The target is a STAS domain protein from Planctomycetota.

Target sequence: MVTTTTQGAVAVLAVDAPLNAESSDALRSAVEALPRIGRPQLVIDLSGVPLIDSAGCEALLDVRDSVCDIGGACCLAGVAPLCRDILWAAGLDEGFDVFQGTKEAVASYAR

Starting nanobody, numbered sequentially along the chain: QVQLQESGGGLVEAGGSLRLSCLGSGLVSSIIINGWFRQAPGKEREFVASINSIGGRTNYADSVKGRFTISRDNAKNTVYLQMSSLKPEDTAVYYCAGLTRRLDIVWGQGTQVTVSS

Modelled complex:
Amino acid sequence: MVTTTTQGAVAVLAVDAPLNAESSDALRSAVEALPRIGRPQLVIDLSGVPLIDSAGCEALLDVRDSVCDIGGACCLAGVAPLCRDILWAAGLDEGFDVFQGTKEAVASYAR
Amino acid sequence: QVQLQESGGGLVEAGGSLRLSCLGSGLVSSIIINGWFRQAPGKEREFVASINSIGGRTNYADSVKGRFTISRDNAKNTVYLQMSSLKPEDTAVYYCAGLTRRLDIVWGQGTQVTVSS
Repeated sequence: MVTTTTQGAVAVLAVDAPLNAESSDALRSAVEALPRIGRPQLVIDLSGVPLIDSAGCEALLDVRDSVCDIGGACCLAGVAPLCRDILWAAGLDEGFDVFQGTKEAVASYAR
Repeated sequence: QVQLQESGGGLVEAGGSLRLSCLGSGLVSSIIINGWFRQAPGKEREFVASINSIGGRTNYADSVKGRFTISRDNAKNTVYLQMSSLKPEDTAVYYCAGLTRRLDIVWGQGTQVTVSS
């Protein structure tokens, strides 16, 4: 459901299910389990997510805000067209940097 | 409260065409994105097409681009999926979906589409 990997200093959290109440809890738990060494650099990989509901939108905001509150950064990767429209309808479309895939998202942190 | 009801499913030969309908009832003005998903036996439900109520922007899965067209008739509270050049791999139960302004998902009960080779 949620898989955590690391590429250098960047944590990649891949969701492989609809982003709803259950998977949102898993996402939050994965973020909370990340090492607290320095300022977190996070990619949420949504390429396996076919649908996002209100709980999913809240979770994305919660994760972004919690990471940014401690000086870190959070971006999205692999957002499918329907999910992009859902995020737009929810007013979240300009609240995240969005990349085509995890490689581009991870590279964004290297400058 | 919004209810969605699919119709138009059936058996069709490969290369054929079929039009699915999704009739909305109740508080249909609350729907901001309409979509079609499908689920083949033993597979997970997958996205097929969507249409926004504002602006009319459409999206299609790569597997159906150029063959399927989603459209909406607001006067009839109906969303259509026109399927052309059908293939056996298009066989599935097709579900109509609606995303409400509150970001809740409403599903229909599904309609079977079977494409014979």

All structures and outcomes here are computed, not measured by experiment.

Is the R57V/L103F design a poorer binder of the target than the starting sequence?

Prediction: Yes, a far poorer binder. In the parent sequence, CDR2 Arg57 forms a salt bridge with target Asp85, and CDR3 Leu103 rests against target Ser54, Cys57 and Ala90. Valine cannot keep that bridge, but the design has no reliable modelled placement, and neither mutation can be singled out.

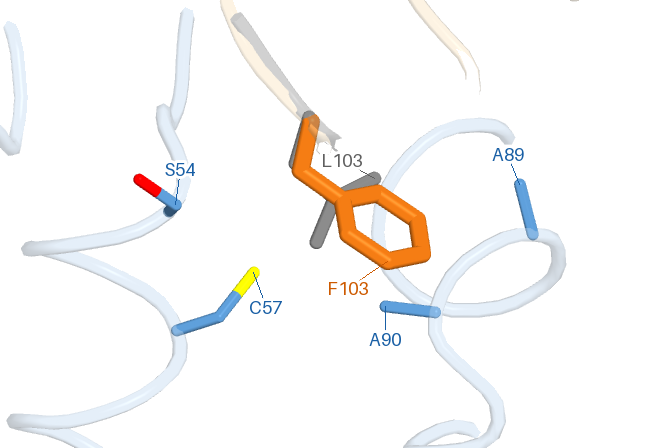
L103F near target Ser54, Cys57, Ala89 and Ala90, with old side chains gray, new ones orange and target residues blue. Each close-up shows one of several predicted models, with close polar atoms joined by dashes; a bond that most other predictions lack is treated as absent in the text.

Do L103T and I105Y compromise recognition of the target?

Prediction: Yes, severely. Both replace aliphatic CDR3 side chains with hydroxyl-bearing ones, which may suit the hydrophobic contacts poorly, including that of Ile105 with target Leu51. No dependable complex emerges to confirm this.

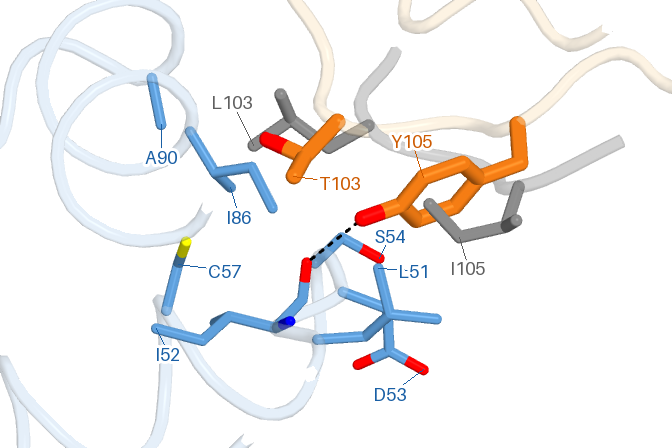
L103T and I105Y near target Leu51, Ser54, Cys57 and Ala90.

Would the N52F/N59S design bind weaker than the parent sequence, or stronger?

Prediction: Much weaker, most likely. In CDR2, Asn52 touches target Asp85, while Asn59 hydrogen-bonds to it and lies against target Pro81. The new contacts are uncertain, but removing two amides plausibly deprives that carboxylate of partners.

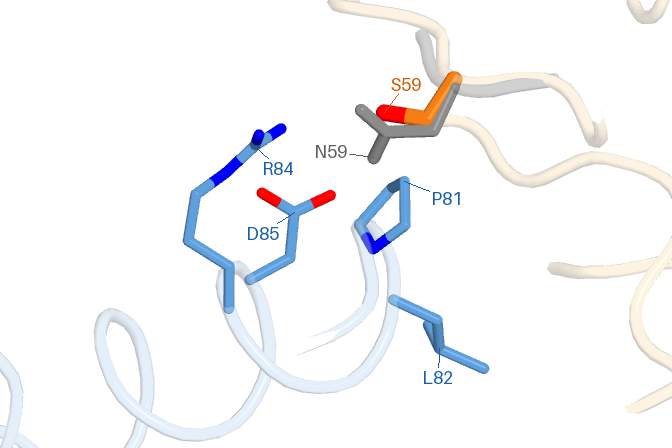
N59S near target Pro81, Leu82, Arg84 and Asp85.

Is the N52D design a poorer binder than the parent sequence?

Prediction: Yes, far poorer, with no trustworthy placement on the target. Aspartate keeps the shape of asparagine but brings a negative charge beside target Asp85, so repulsion is a likely cause.

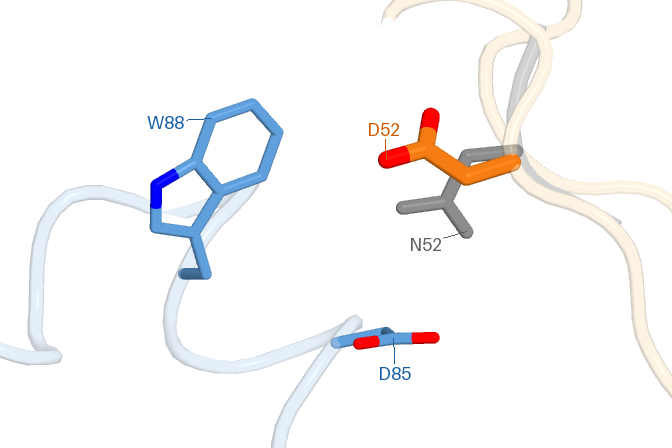
N52D near target Asp85 and Trp88.

Does R57K compromise recognition?

Prediction: Yes, recognition is compromised. Lys57 keeps the salt bridge to target Asp85, lies against that residue and avoids the parent's close approach to positively charged target Arg84. These contacts do not explain the loss, though arginine's broader hydrogen-bonding group may matter.

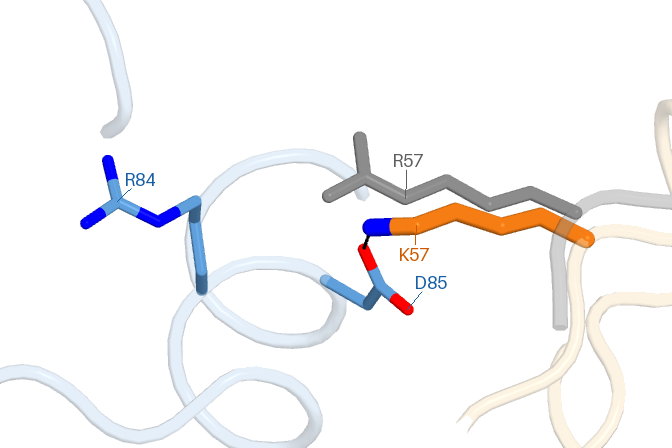
R57K near target Arg84 and Asp85.

Would the L99V design bind weaker or stronger than the parent sequence?

Prediction: Stronger, most likely. Valine preserves this CDR3 position's contact with target Ile86, and CDR1 Ile33 gains one with target Leu82. A side chain branched at the beta carbon may fit this hydrophobic patch better. L99V is carried into the parent sequence.

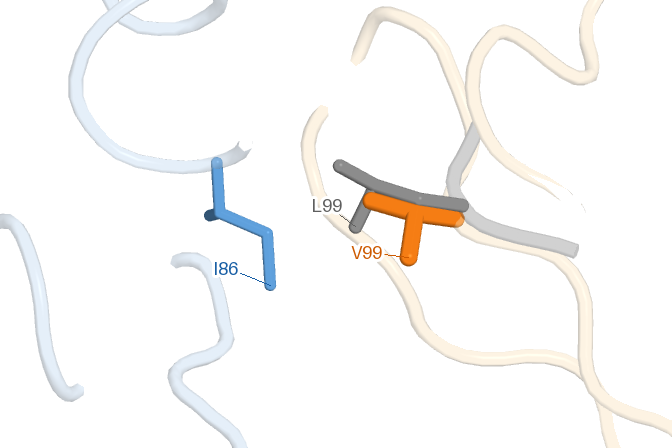
L99V beside target Ile86.

Is the L103F design a poorer binder than the updated parent sequence?

Prediction: Yes, a poorer binder. Phe103 keeps the backbone hydrogen bond to target Ser54 and still touches Ser54 and Ala90, but exchanges target Cys57 for Ile86 and Ala89. The ring may be too bulky to sit comfortably here.

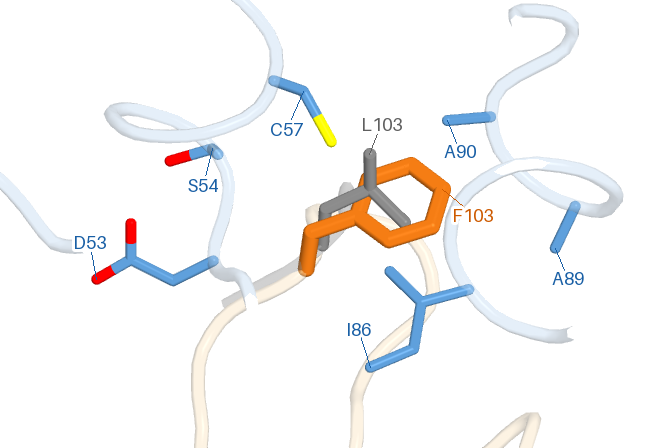
L103F near target Ser54, Cys57, Ile86, Ala89 and Ala90.

Do N52T and R57L compromise recognition?

Prediction: Yes, severely. In the current parent sequence, Asn52 hydrogen-bonds to target Asp85 and Arg57 pairs with its charge. Thr52 only grazes it, and Leu57 makes no lasting contact. Losing both polar interactions probably accounts for the decline.

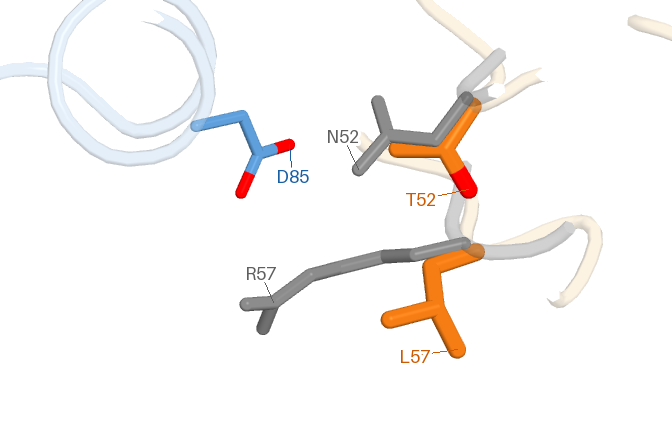
N52T and R57L beside target Asp85.

Would the R102L/L103K design bind weaker or stronger than the parent sequence?

Prediction: Much weaker, most likely. CDR3 Arg102 hardly reaches target Ser54, whereas Leu103 is well engaged. Moving the positive charge into that largely nonpolar contact could be costly, but the complex is too uncertain to tell.

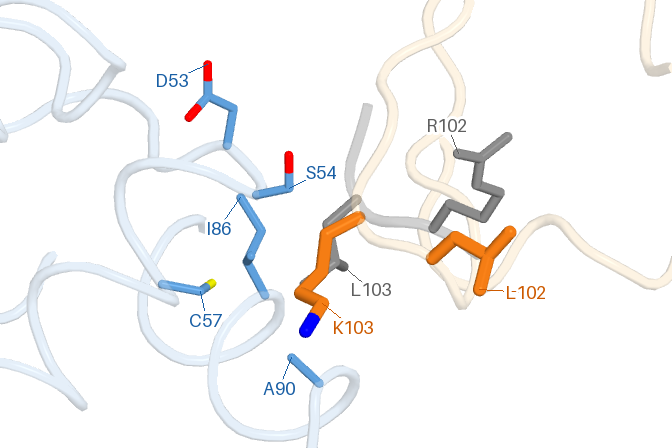
R102L and L103K near target Asp53, Ser54, Cys57 and Ala90.

Is the I105L design a poorer binder than the parent sequence?

Prediction: Yes, far poorer. Leu105 touches target Leu51 and Asp53 just as isoleucine does, so local contacts offer no explanation. Elsewhere, binder Asn52 loses its hydrogen bond to target Asp85, suggesting that altered branching may shift the whole fit.

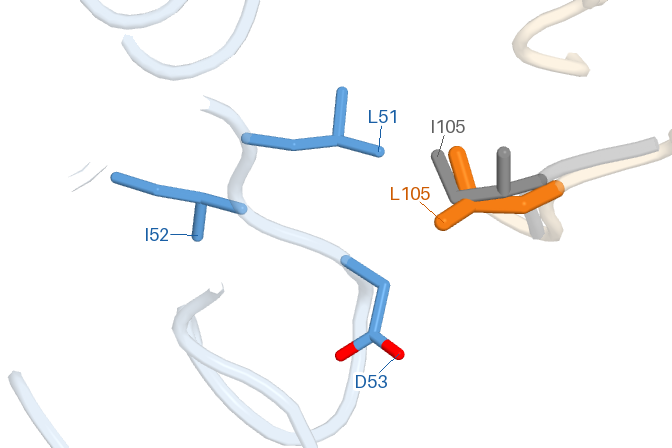
I105L near target Leu51, Ile52 and Asp53.

Do S50F and G55V compromise recognition?

Prediction: No, recognition improves. In CDR2, Ser50 only brushes target Leu82, whereas Phe50 covers target Pro81, Leu82 and Asp85. Val55 reaches target Trp88, which glycine does not, and binder Ile54 joins it.

The added hydrophobic contact appears to outweigh what is lost: binder Ile33 leaves target Leu82, and target Asp85 loses its hydrogen bond from Asn59 and its close packing with Asn52, whose hydrogen bond remains. The credit cannot be divided, and both mutations enter the parent sequence.

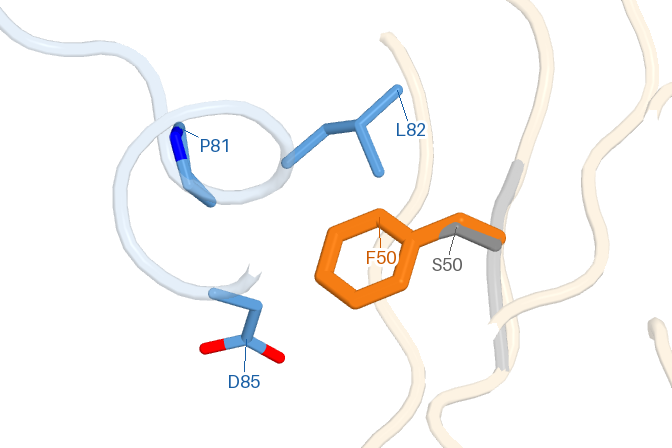
S50F near target Pro81, Leu82 and Asp85.

Would the N59L/D104W design bind weaker or stronger than this parent sequence?

Prediction: Much weaker, most likely. Asn59 lies against target Pro81, and CDR3 Asp104 only skims target Ser54. Hydrophobic replacements may not suit these sites, but without a credible complex the cause stays open.

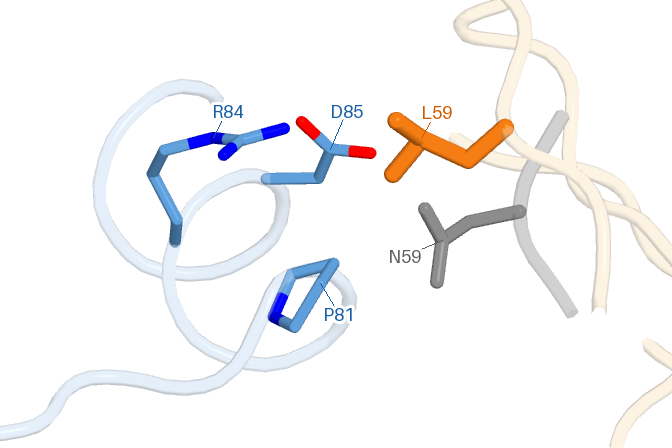
N59L near target Pro81, Arg84 and Asp85.

Is the N52Q/N59L design a poorer binder than the parent sequence?

Prediction: Yes, far poorer, and its position on the target is unresolved. Glutamine keeps the amide of Asn52, but its extra length could spoil the hydrogen bond to target Asp85. Leu59, beside target Pro81, could equally be responsible.

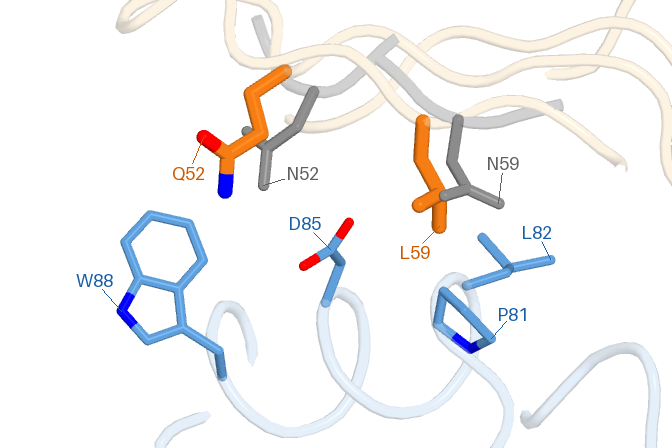
N52Q and N59L near target Pro81, Leu82, Asp85 and Trp88.

Does N52V compromise recognition?

Prediction: Yes, severely. Valine cannot supply the side-chain hydrogen bond and scarcely meets target Asp85. Binder Ile54 also leaves target Trp88, although Ile33 regains target Leu82 and Arg57 moves away from target Arg84. Together with N52D, this suggests a need for a neutral hydrogen-bond donor here.

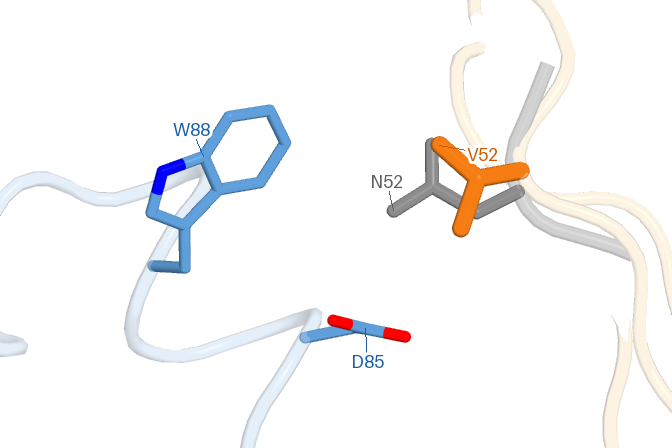
N52V near target Asp85 and Trp88.

Would the I32P/I54T design bind weaker or stronger than the parent sequence?

Prediction: Weaker, most likely. Proline gives up the faint contact of CDR1 Ile32 with target Ala89. Thr54 still meets target Trp88, and binder Asn52 settles against target Asp85. Less hydrophobic cover for the tryptophan, or a constrained CDR1 backbone, could explain the loss.

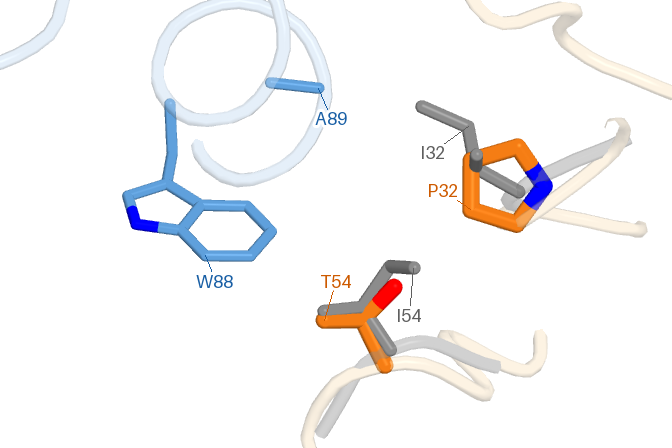
I32P and I54T near target Trp88 and Ala89.

Is the V99I/L103A design a poorer binder than the parent sequence?

Prediction: No, it is a better binder. Ile99 keeps both beta branching and the contact with target Ile86. Ala103 gives up target Ala90 for Asp53 while retaining its contact and backbone hydrogen bond with Ser54. Binder Asp104 gains a hydrogen bond to target Ser54, and Ile32 now rests on target Ala89.

A smaller residue at 103 may let CDR3 sit closer, though neither mutation is tested alone. Both join the parent sequence.

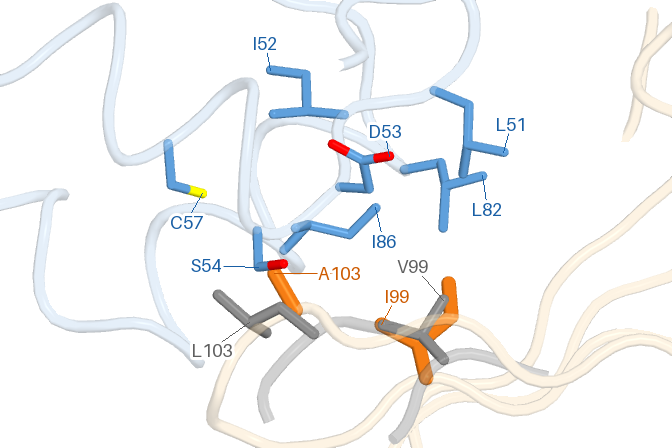
V99I and L103A near target Asp53, Ser54, Leu82 and Ile86.

Does F50L compromise recognition?

Prediction: Yes, severely, and no convincing complex forms in the model. Phe50 spans target Pro81, Leu82 and Asp85. Leucine is also hydrophobic, but probably lacks the broad, flat face that this surface favors.

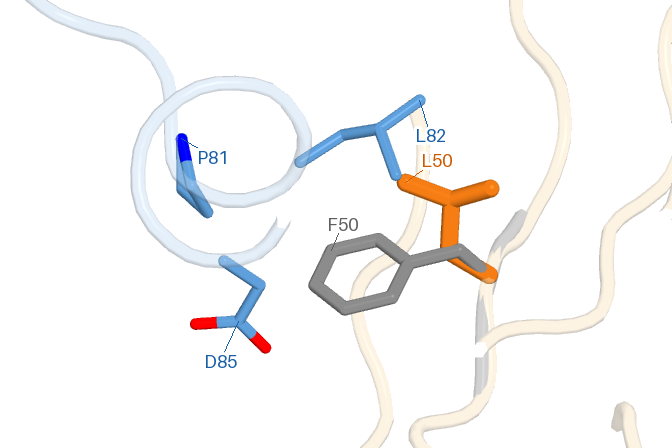
F50L, laid onto the parent's pose, near target Pro81, Leu82 and Asp85.

The best design overall carries S50F, G55V, L99I and L103A. It has a confidently modelled interface and is predicted to bind far better than the starting nanobody.

Final sequence: QVQLQESGGGLVEAGGSLRLSCLGSGLVSSIIINGWFRQAPGKEREFVAFINSIVGRTNYADSVKGRFTISRDNAKNTVYLQMSSLKPEDTAVYYCAGITRRADIVWGQGTQVTVSS

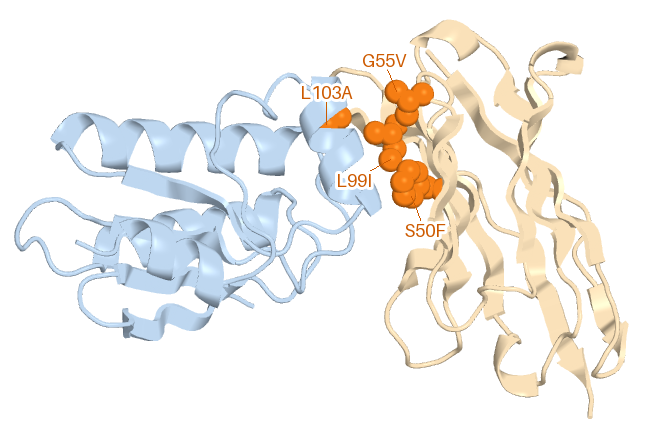
The final complex, with the target pale blue, the binder pale orange and the changed side chains as orange spheres.

The predictions favor a binder that gives target Asp85 polar partners amid hydrophobic contacts. Binder Asn52 supplies a short neutral amide and Arg57 a salt bridge, with arginine preferred to lysine. Aromatic Phe50 covers target Pro81 and Leu82, supported by Asn59 at the former and framework Phe37 and Phe47 at the latter. Binder Ile33 and a beta-branched residue at 99 meet target Ile86, while Ile54 and Ile32 reach target Trp88 and Ala89. Val55 accompanies a gain but makes no steady contact in the final model.

At the target's Leu51 to Ser54 stretch, the predictions favor binder Ile105 and framework Trp107 against Leu51, and a compact residue at 103. Hydrogen bonds hold CDR3 in place, running from the Ala103 backbone and Asp104 to target Ser54, and between the backbones of Arg101 and target Ala90.

The substitutions to avoid on this evidence are an acidic or nonpolar residue at binder position 52, a bulky ring at 103, and leucine at 50 or 105. Replacing Asn59, or placing a hydrophobic residue at 57, also looks unfavorable, though these mutations appear only in combination with others.